# Minibinder candidates against an Oscillospiraceae tyrosine phosphatase domain

The target is a tyrosine-specific protein phosphatase domain-containing protein from Oscillospiraceae.

Target sequence: MSQLPRSIHLTGVTNARELGGIPAAGGRKVRNGLLLRTGALCDGTADDLRRLEQVYHLAWVADFRTLKEAMARPDPPSHGTSFYHLLVIDESRSDMGAATGSVASHGWSADSEAMVGMARRNVFGPEAYCELLFTAWGLESYRAFFDLALKNDGEHALLFHCSAGKDRTGIGGVLLLSALGAEREAAVADYVLTNEYVAHDIARVEEYARTHYPQEAEALLPAIRSTVGVAQVTMDRMLDEIDARYGSMDAFLAGPMGLNSRKLERLRAIYLE

Starting design, the first current lead: MKIRIVPVQGPDQILFLAENSKGDVFPVTLKKLDSGNIRIKILKRIRGSNIYEAFYFEAKDFDEALEVVREFVESQ

All structures and binding changes described here are computed predictions; none has been measured.

## L15E

The mutation L15E swaps a greasy side chain for a negatively charged one on the binder's second strand. The grip of the L15E variant on the target is predicted to neither tighten nor loosen, so the current lead stays. Leu15 rests against Met71, on a helix of the target, and Glu15 does the same. Probably the carbon part of the glutamate side chain covers the methionine about as well as leucine does.

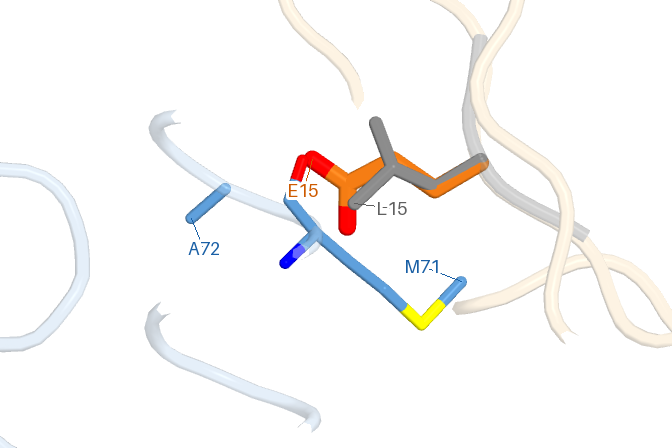
Close-up of L15E, with the old side chain in gray, the new one in orange, and Met71 and Ala72 of the target in blue. Here and below, any dashes link polar atoms that lie close in one sampled model; only those that persist from model to model count as bonds in the text.

## L43A, I51E, A54G

This candidate carries three mutations on strands 4 and 5: L43A, I51E and A54G. Relative to the current lead, they make the binder a far poorer predicted binder of the target, and they are dropped. In the lead, Leu43 sits against the target's His85, Ile51 against Leu86 and Ala144, and Ala54 against Phe83, with a backbone-to-backbone hydrogen bond there too. The model finds no dependable placement for the mutant, so its contacts cannot be read. A charge at position 51, facing nonpolar Leu86 and Ala144, is a plausible contributor, but the three changes are not separated.

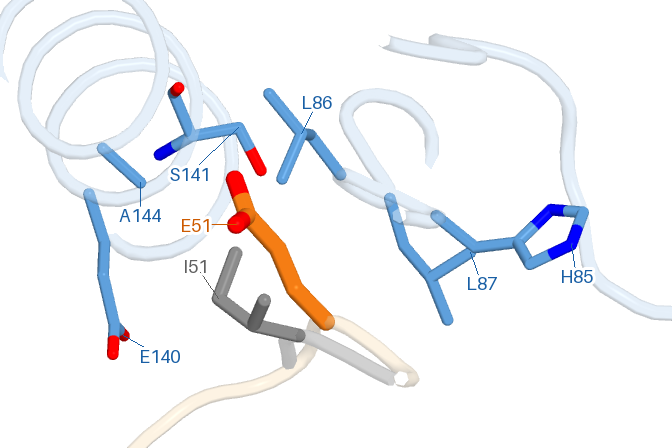
Close-up of I51E, laid onto the earlier design's pose, near Leu86, Glu140 and Ala144 of the target.

## I51M

Here Ile51, on strand 5, becomes methionine: I51M. Following I51M, this binder is expected to bind the target about as tightly as the current lead, which is kept. Met51 still touches Leu86 and Ala144, as isoleucine does. Nearby, the binder's Asn50 loses its backbone-to-backbone hydrogen bond with Leu87. Both side chains are nonpolar and of similar size, which likely explains why the exchange costs so little.

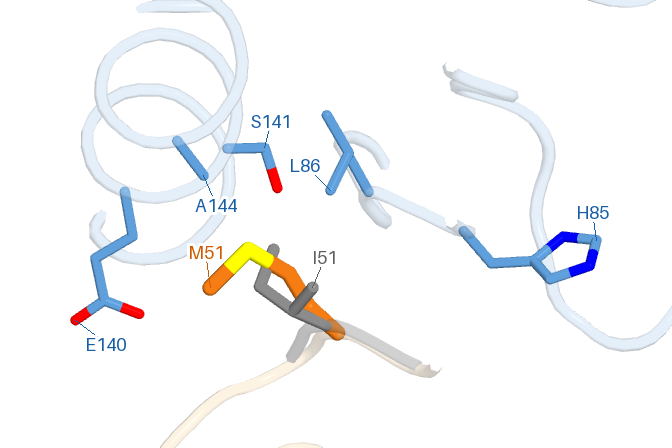
Close-up of I51M beside Leu86 and Ala144 of the target.

## P27E, V28G, Y52L

Three mutations arrive together: P27E and V28G on strand 3, and Y52L on strand 5. Honestly, the P27E, V28G, Y52L mutant looks like a wash in the predictions, and the current lead remains. Pro27 leans on the target's Met71, while Glu27 makes only slight contact with Leu67. Val28 has little contact to lose. Tyr52 covers Leu67 and Leu87; Leu52 gives up Leu67 but keeps Leu87, adds His85, and retains the backbone hydrogen bond to His85. Asn50 and Ile51 of the binder gain contact with Glu140, while Gln13, Leu43 and Tyr56 each lose a contact. One reading is that leucine, being nonpolar, still suits Leu87, though the trio hides individual effects.

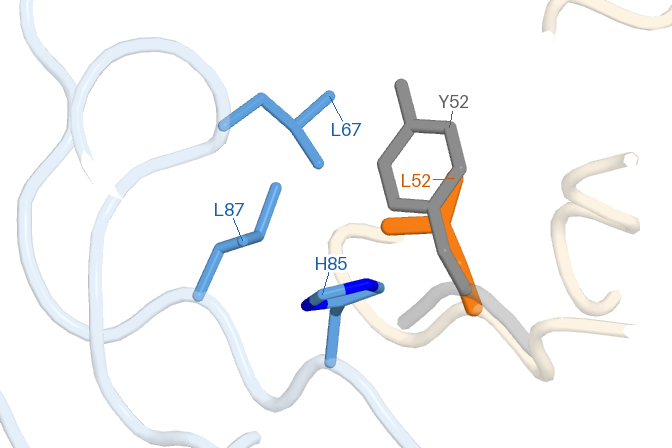
Close-up of Y52L with Leu67, His85 and Leu87 of the target.

## K41M

The mutation K41M replaces a positively charged side chain on strand 4 with a nonpolar one. It is through K41M that the binder is modified, and its predicted affinity for the target rises clearly; this candidate becomes the current lead. Lys41 has a hydrogen bond to the target's His85. Met41 gives that up and rests on Pro74 instead, in a loop. Methionine's nonpolar side chain plausibly suits the proline better. The contacts do not fully account for the gain, since Gln13, Ala54 and Tyr56 each lose one as well.

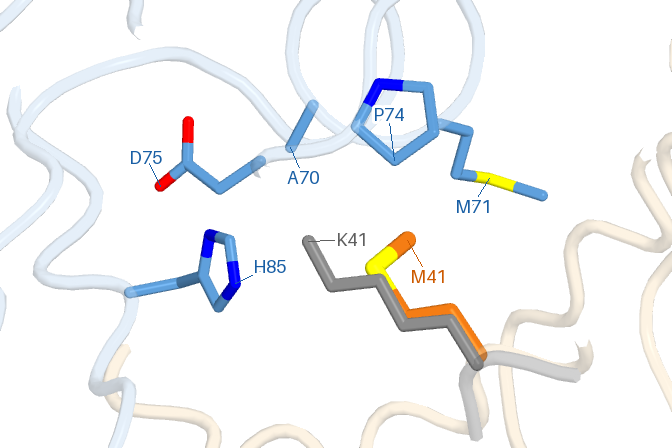
Close-up of K41M with Pro74 and His85 of the target.

## V8W, A54F, Y56R

This candidate combines V8W on strand 1 with A54F and Y56R on strand 5. The grip of the V8W, A54F, Y56R variant on the target is predicted to loosen drastically, and the lead is unchanged. Val8 has no lasting contact in the lead. Ala54 pairs with Phe83 through the backbone, and Tyr56 touches Pro77 and Phe83 while its side chain hydrogen-bonds to the backbone of Asp75. No reliable pose emerges for the mutant. The much larger phenylalanine at position 54 may crowd the strand pairing, but the loss of Tyr56 could matter as much.

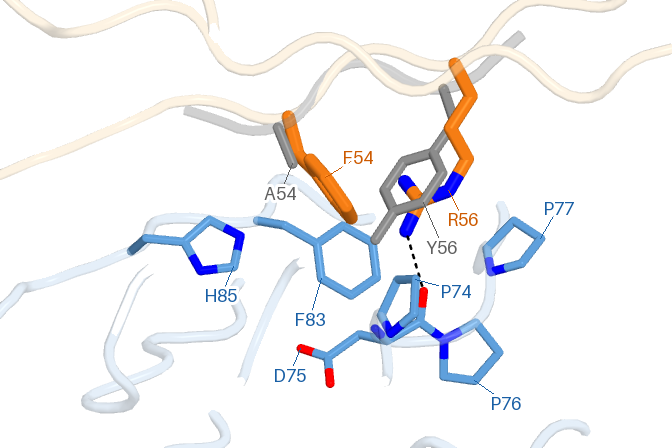
Close-up of A54F and Y56R near Asp75, Pro77 and Phe83 of the target.

## L43K, I46E, A54W

Next come L43K on strand 4, I46E in the following loop, and A54W on strand 5. Relative to the current lead, these mutations make the binder a far poorer predicted binder of the target, and they are not carried forward. Leu43 lies against His85, Ile46 against Tyr84, and Ala54 holds its backbone hydrogen bond with Phe83. The mutant again has no trustworthy pose. Two nonpolar contacts become charged and a small side chain becomes a very large one; any of these may contribute, and the combination cannot say which.

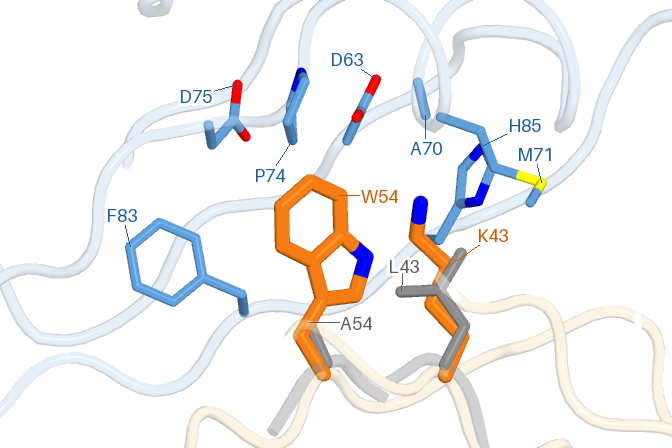
Close-up of L43K and A54W near His85 and Phe83 of the target.

## P7A, L15E, S49T

L15E returns, now on the Met41 background and joined by P7A on strand 1 and S49T in a loop. Following P7A, L15E and S49T, this binder is predicted to bind the target more tightly, by a clear margin, and it becomes the current lead. Ala7, like Pro7, has no steady contact with the target. Glu15 keeps leucine's contacts with Met71 and Ala72, and Thr49 stays as marginal to Glu140 as Ser49. Elsewhere, the side chain of Gln13 regains a hydrogen bond to the backbone of Met71, and Thr29 reaches Pro74. Those gains may help, but the contacts do not show which mutation matters.

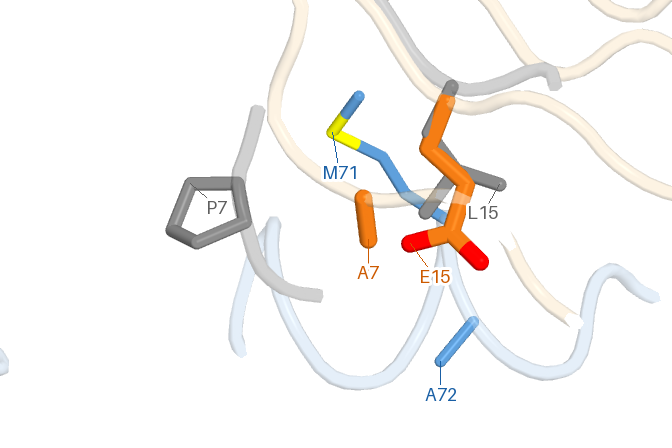
Close-up of P7A and L15E with Met71 and Ala72 of the target.

## R39V, T49Y, A54M

The three mutations here are R39V on strand 4, T49Y in the loop and A54M on strand 5. Honestly, the R39V, T49Y, A54M mutant looks like a clear step backward in the predictions, so the lead holds. Val39 still meets Pro77 as arginine does, Tyr49 gains firmer contact with Glu140, and Met54 keeps the backbone hydrogen bond while adding contact with Phe83. Yet Glu15 loses Ala72, Thr29 loses Pro74, and Tyr56 loses its hydrogen bond to the backbone of Asp75. These losses may outweigh the local gains; no single mutation can be blamed.

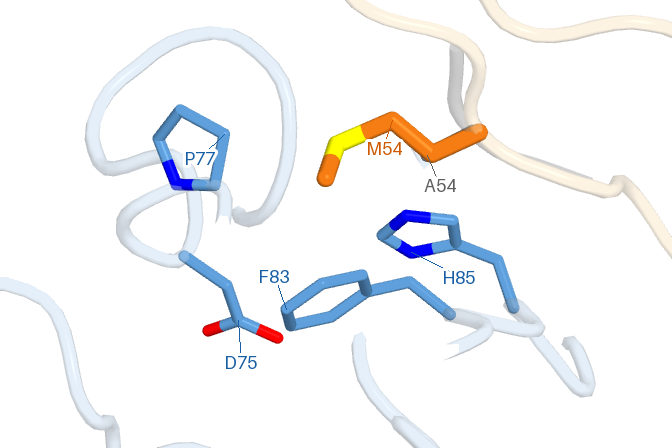
Close-up of A54M with Phe83 and His85 of the target.

## L17Y

The mutation L17Y puts an aromatic side chain on strand 2. It is through L17Y that the binder is modified, and its predicted affinity for the target holds steady; the lead is retained. Leu17 only grazes Met71, whereas Tyr17 settles against it properly. The extra contact brings no visible benefit, and the contacts do not explain why.

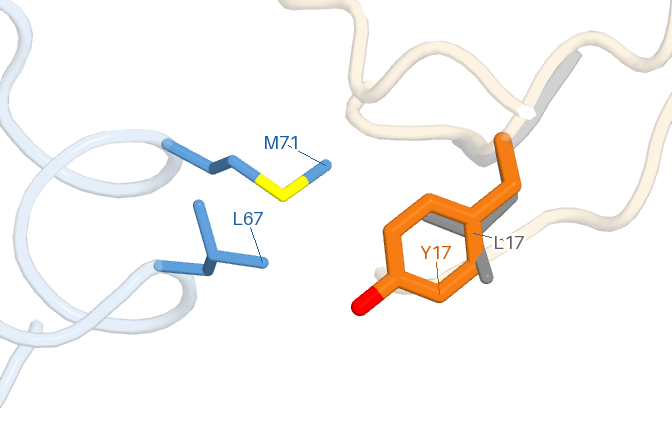
Close-up of L17Y with Leu67 and Met71 of the target.

## Y52Q

Tyr52 changes alone this time, to glutamine: Y52Q. The grip of the Y52Q variant on the target is predicted to loosen severely, and the mutation is discarded. Gln52 keeps the backbone hydrogen bond to His85 but loses the contacts with Leu67 and Leu87. Gln13 also loses its hydrogen bonds to the backbones of Met71 and Ala72. New contacts from Thr29, Lys31 and Arg39 do not compensate. The likely reason is that a polar side chain is a poor partner for two leucines, whereas the earlier Y52L at least stays nonpolar.

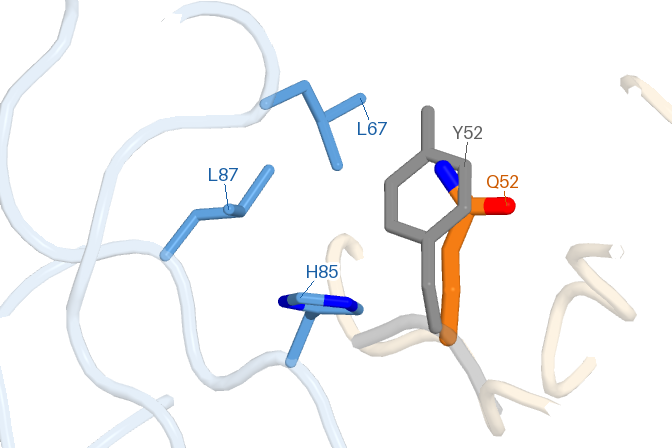
Close-up of Y52Q with Leu67, His85 and Leu87 of the target.

## E53Y

E53Y exchanges a charged side chain on strand 5 for an aromatic one. Relative to the current lead, E53Y makes the binder a predicted equal, so nothing is carried forward. Glu53 lies against the target's Tyr84. Tyr53 keeps that contact and adds Ser82, including a hydrogen bond. The added contacts bring no predicted gain, and nothing in the model says why.

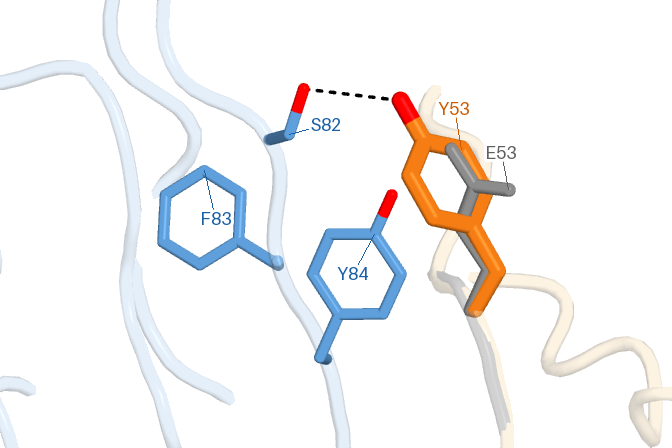
Close-up of E53Y with Ser82 and Tyr84 of the target.

## N50V

N50V removes a polar side chain from the loop before strand 5. Following N50V, this binder is expected to bind the target as tightly as the current lead, which stays in place. Asn50's side chain hydrogen-bonds to Ser141 and to the backbones of Leu87 and Trp137. Val50 cannot do this, but it touches Leu87, Trp137 and Glu140, and its backbone bonds with Leu87 and Glu140. Nonpolar contact with Leu87 and Trp137 probably offsets the lost polar bonds.

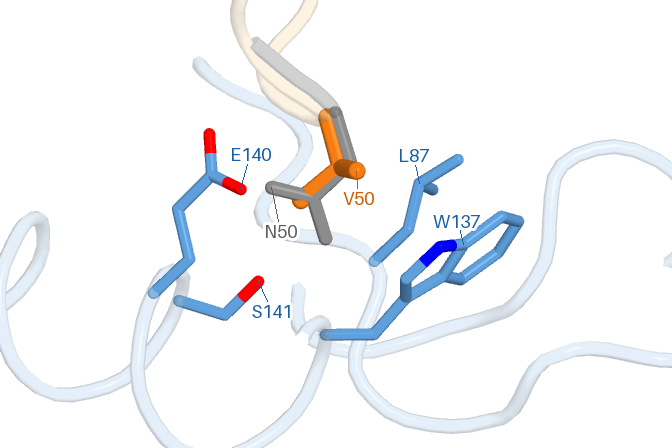
Close-up of N50V with Leu87, Trp137, Glu140 and Ser141 of the target.

## M41R, N50P, E53K

This candidate joins M41R on strand 4, N50P in the loop and E53K on strand 5. Honestly, the M41R, N50P, E53K mutant looks like a wash in the predictions, and the lead does not change. Arg41 keeps contact with Pro74 and adds His85, with a hydrogen bond. Pro50 loses the asparagine side chain's bonds but still touches Trp137 and Glu140, and Lys53 stays against Tyr84. Gains and losses may cancel, though the trio does not show how.

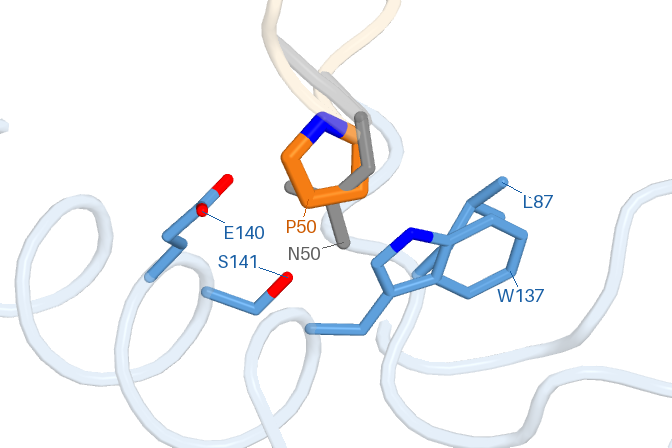
Close-up of N50P with Leu87, Trp137, Glu140 and Ser141 of the target.

## I46W

I46W enlarges a nonpolar side chain in the loop between strands 4 and 5. It is through I46W that the binder is modified, and its predicted affinity for the target holds steady, leaving the lead as it is. Trp46 touches Tyr84, just as Ile46 does. Both side chains are nonpolar enough to sit against the tyrosine ring, and the extra size seems to add nothing.

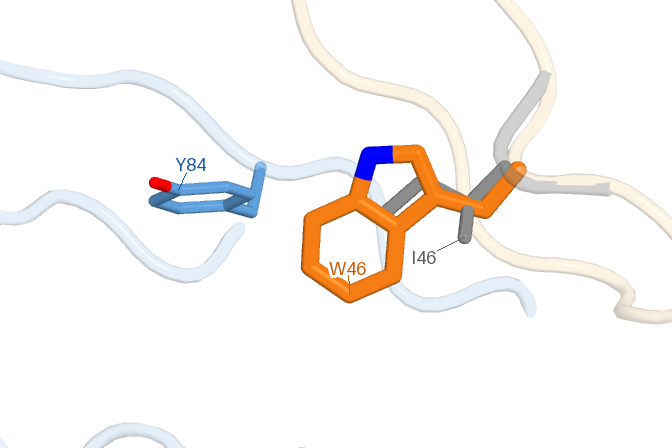
Close-up of I46W with Tyr84 of the target.

## The final design

The best candidate overall is the one carrying K41M, P7A, L15E and S49T. It is predicted to bind far better than the starting design.

Final design: MKIRIVAVQGPDQIEFLAENSKGDVFPVTLKKLDSGNIRIMILKRIRGTNIYEAFYFEAKDFDEALEVVREFVESQ

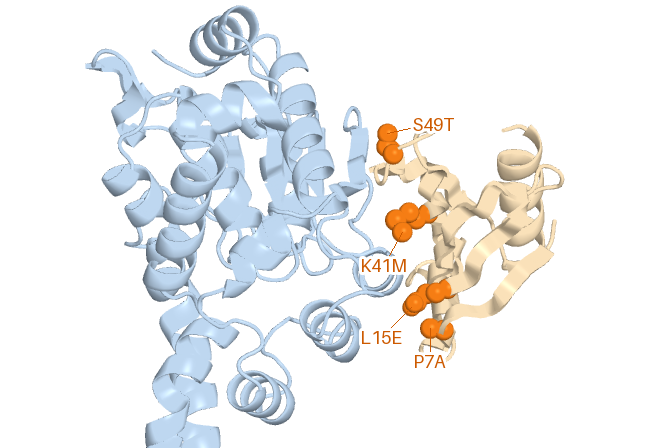
The whole final complex, with the target in pale blue, the binder in pale orange, and the side chains that differ from the start as orange spheres.

## What this target wants from a binder

The predictions favor a nonpolar face on strand 5. Position 52 is the clearest case: tyrosine covers Leu67 and Leu87, leucine is tolerated in company, and glutamine alone is very costly. Position 51 accepts isoleucine or methionine against Leu86 and Ala144; glutamate appears only in a failed trio, so avoiding charge there is sensible but unproven.

Keep alanine at 54, beside Phe83. Glycine, methionine, phenylalanine and tryptophan all appear in poorer candidates, though never alone. Leucine at 43 and tyrosine at 56 deserve the same cautious protection.

At 41, facing Pro74, methionine is favored over lysine, while arginine is tolerated in a combination. Glutamate works at 15 beside Met71, neutral alone and part of a better trio later. Gln13 and Thr29, never mutated here, offer side-chain hydrogen bonds to the backbone of the Met71 helix and are worth keeping.

Positions 17, 46, 50 and 53 leave more freedom, although a charge at 46 occurs only in a failed trio. Above all, added contact is not a reliable guide: L17Y and E53Y both gain it without any predicted benefit.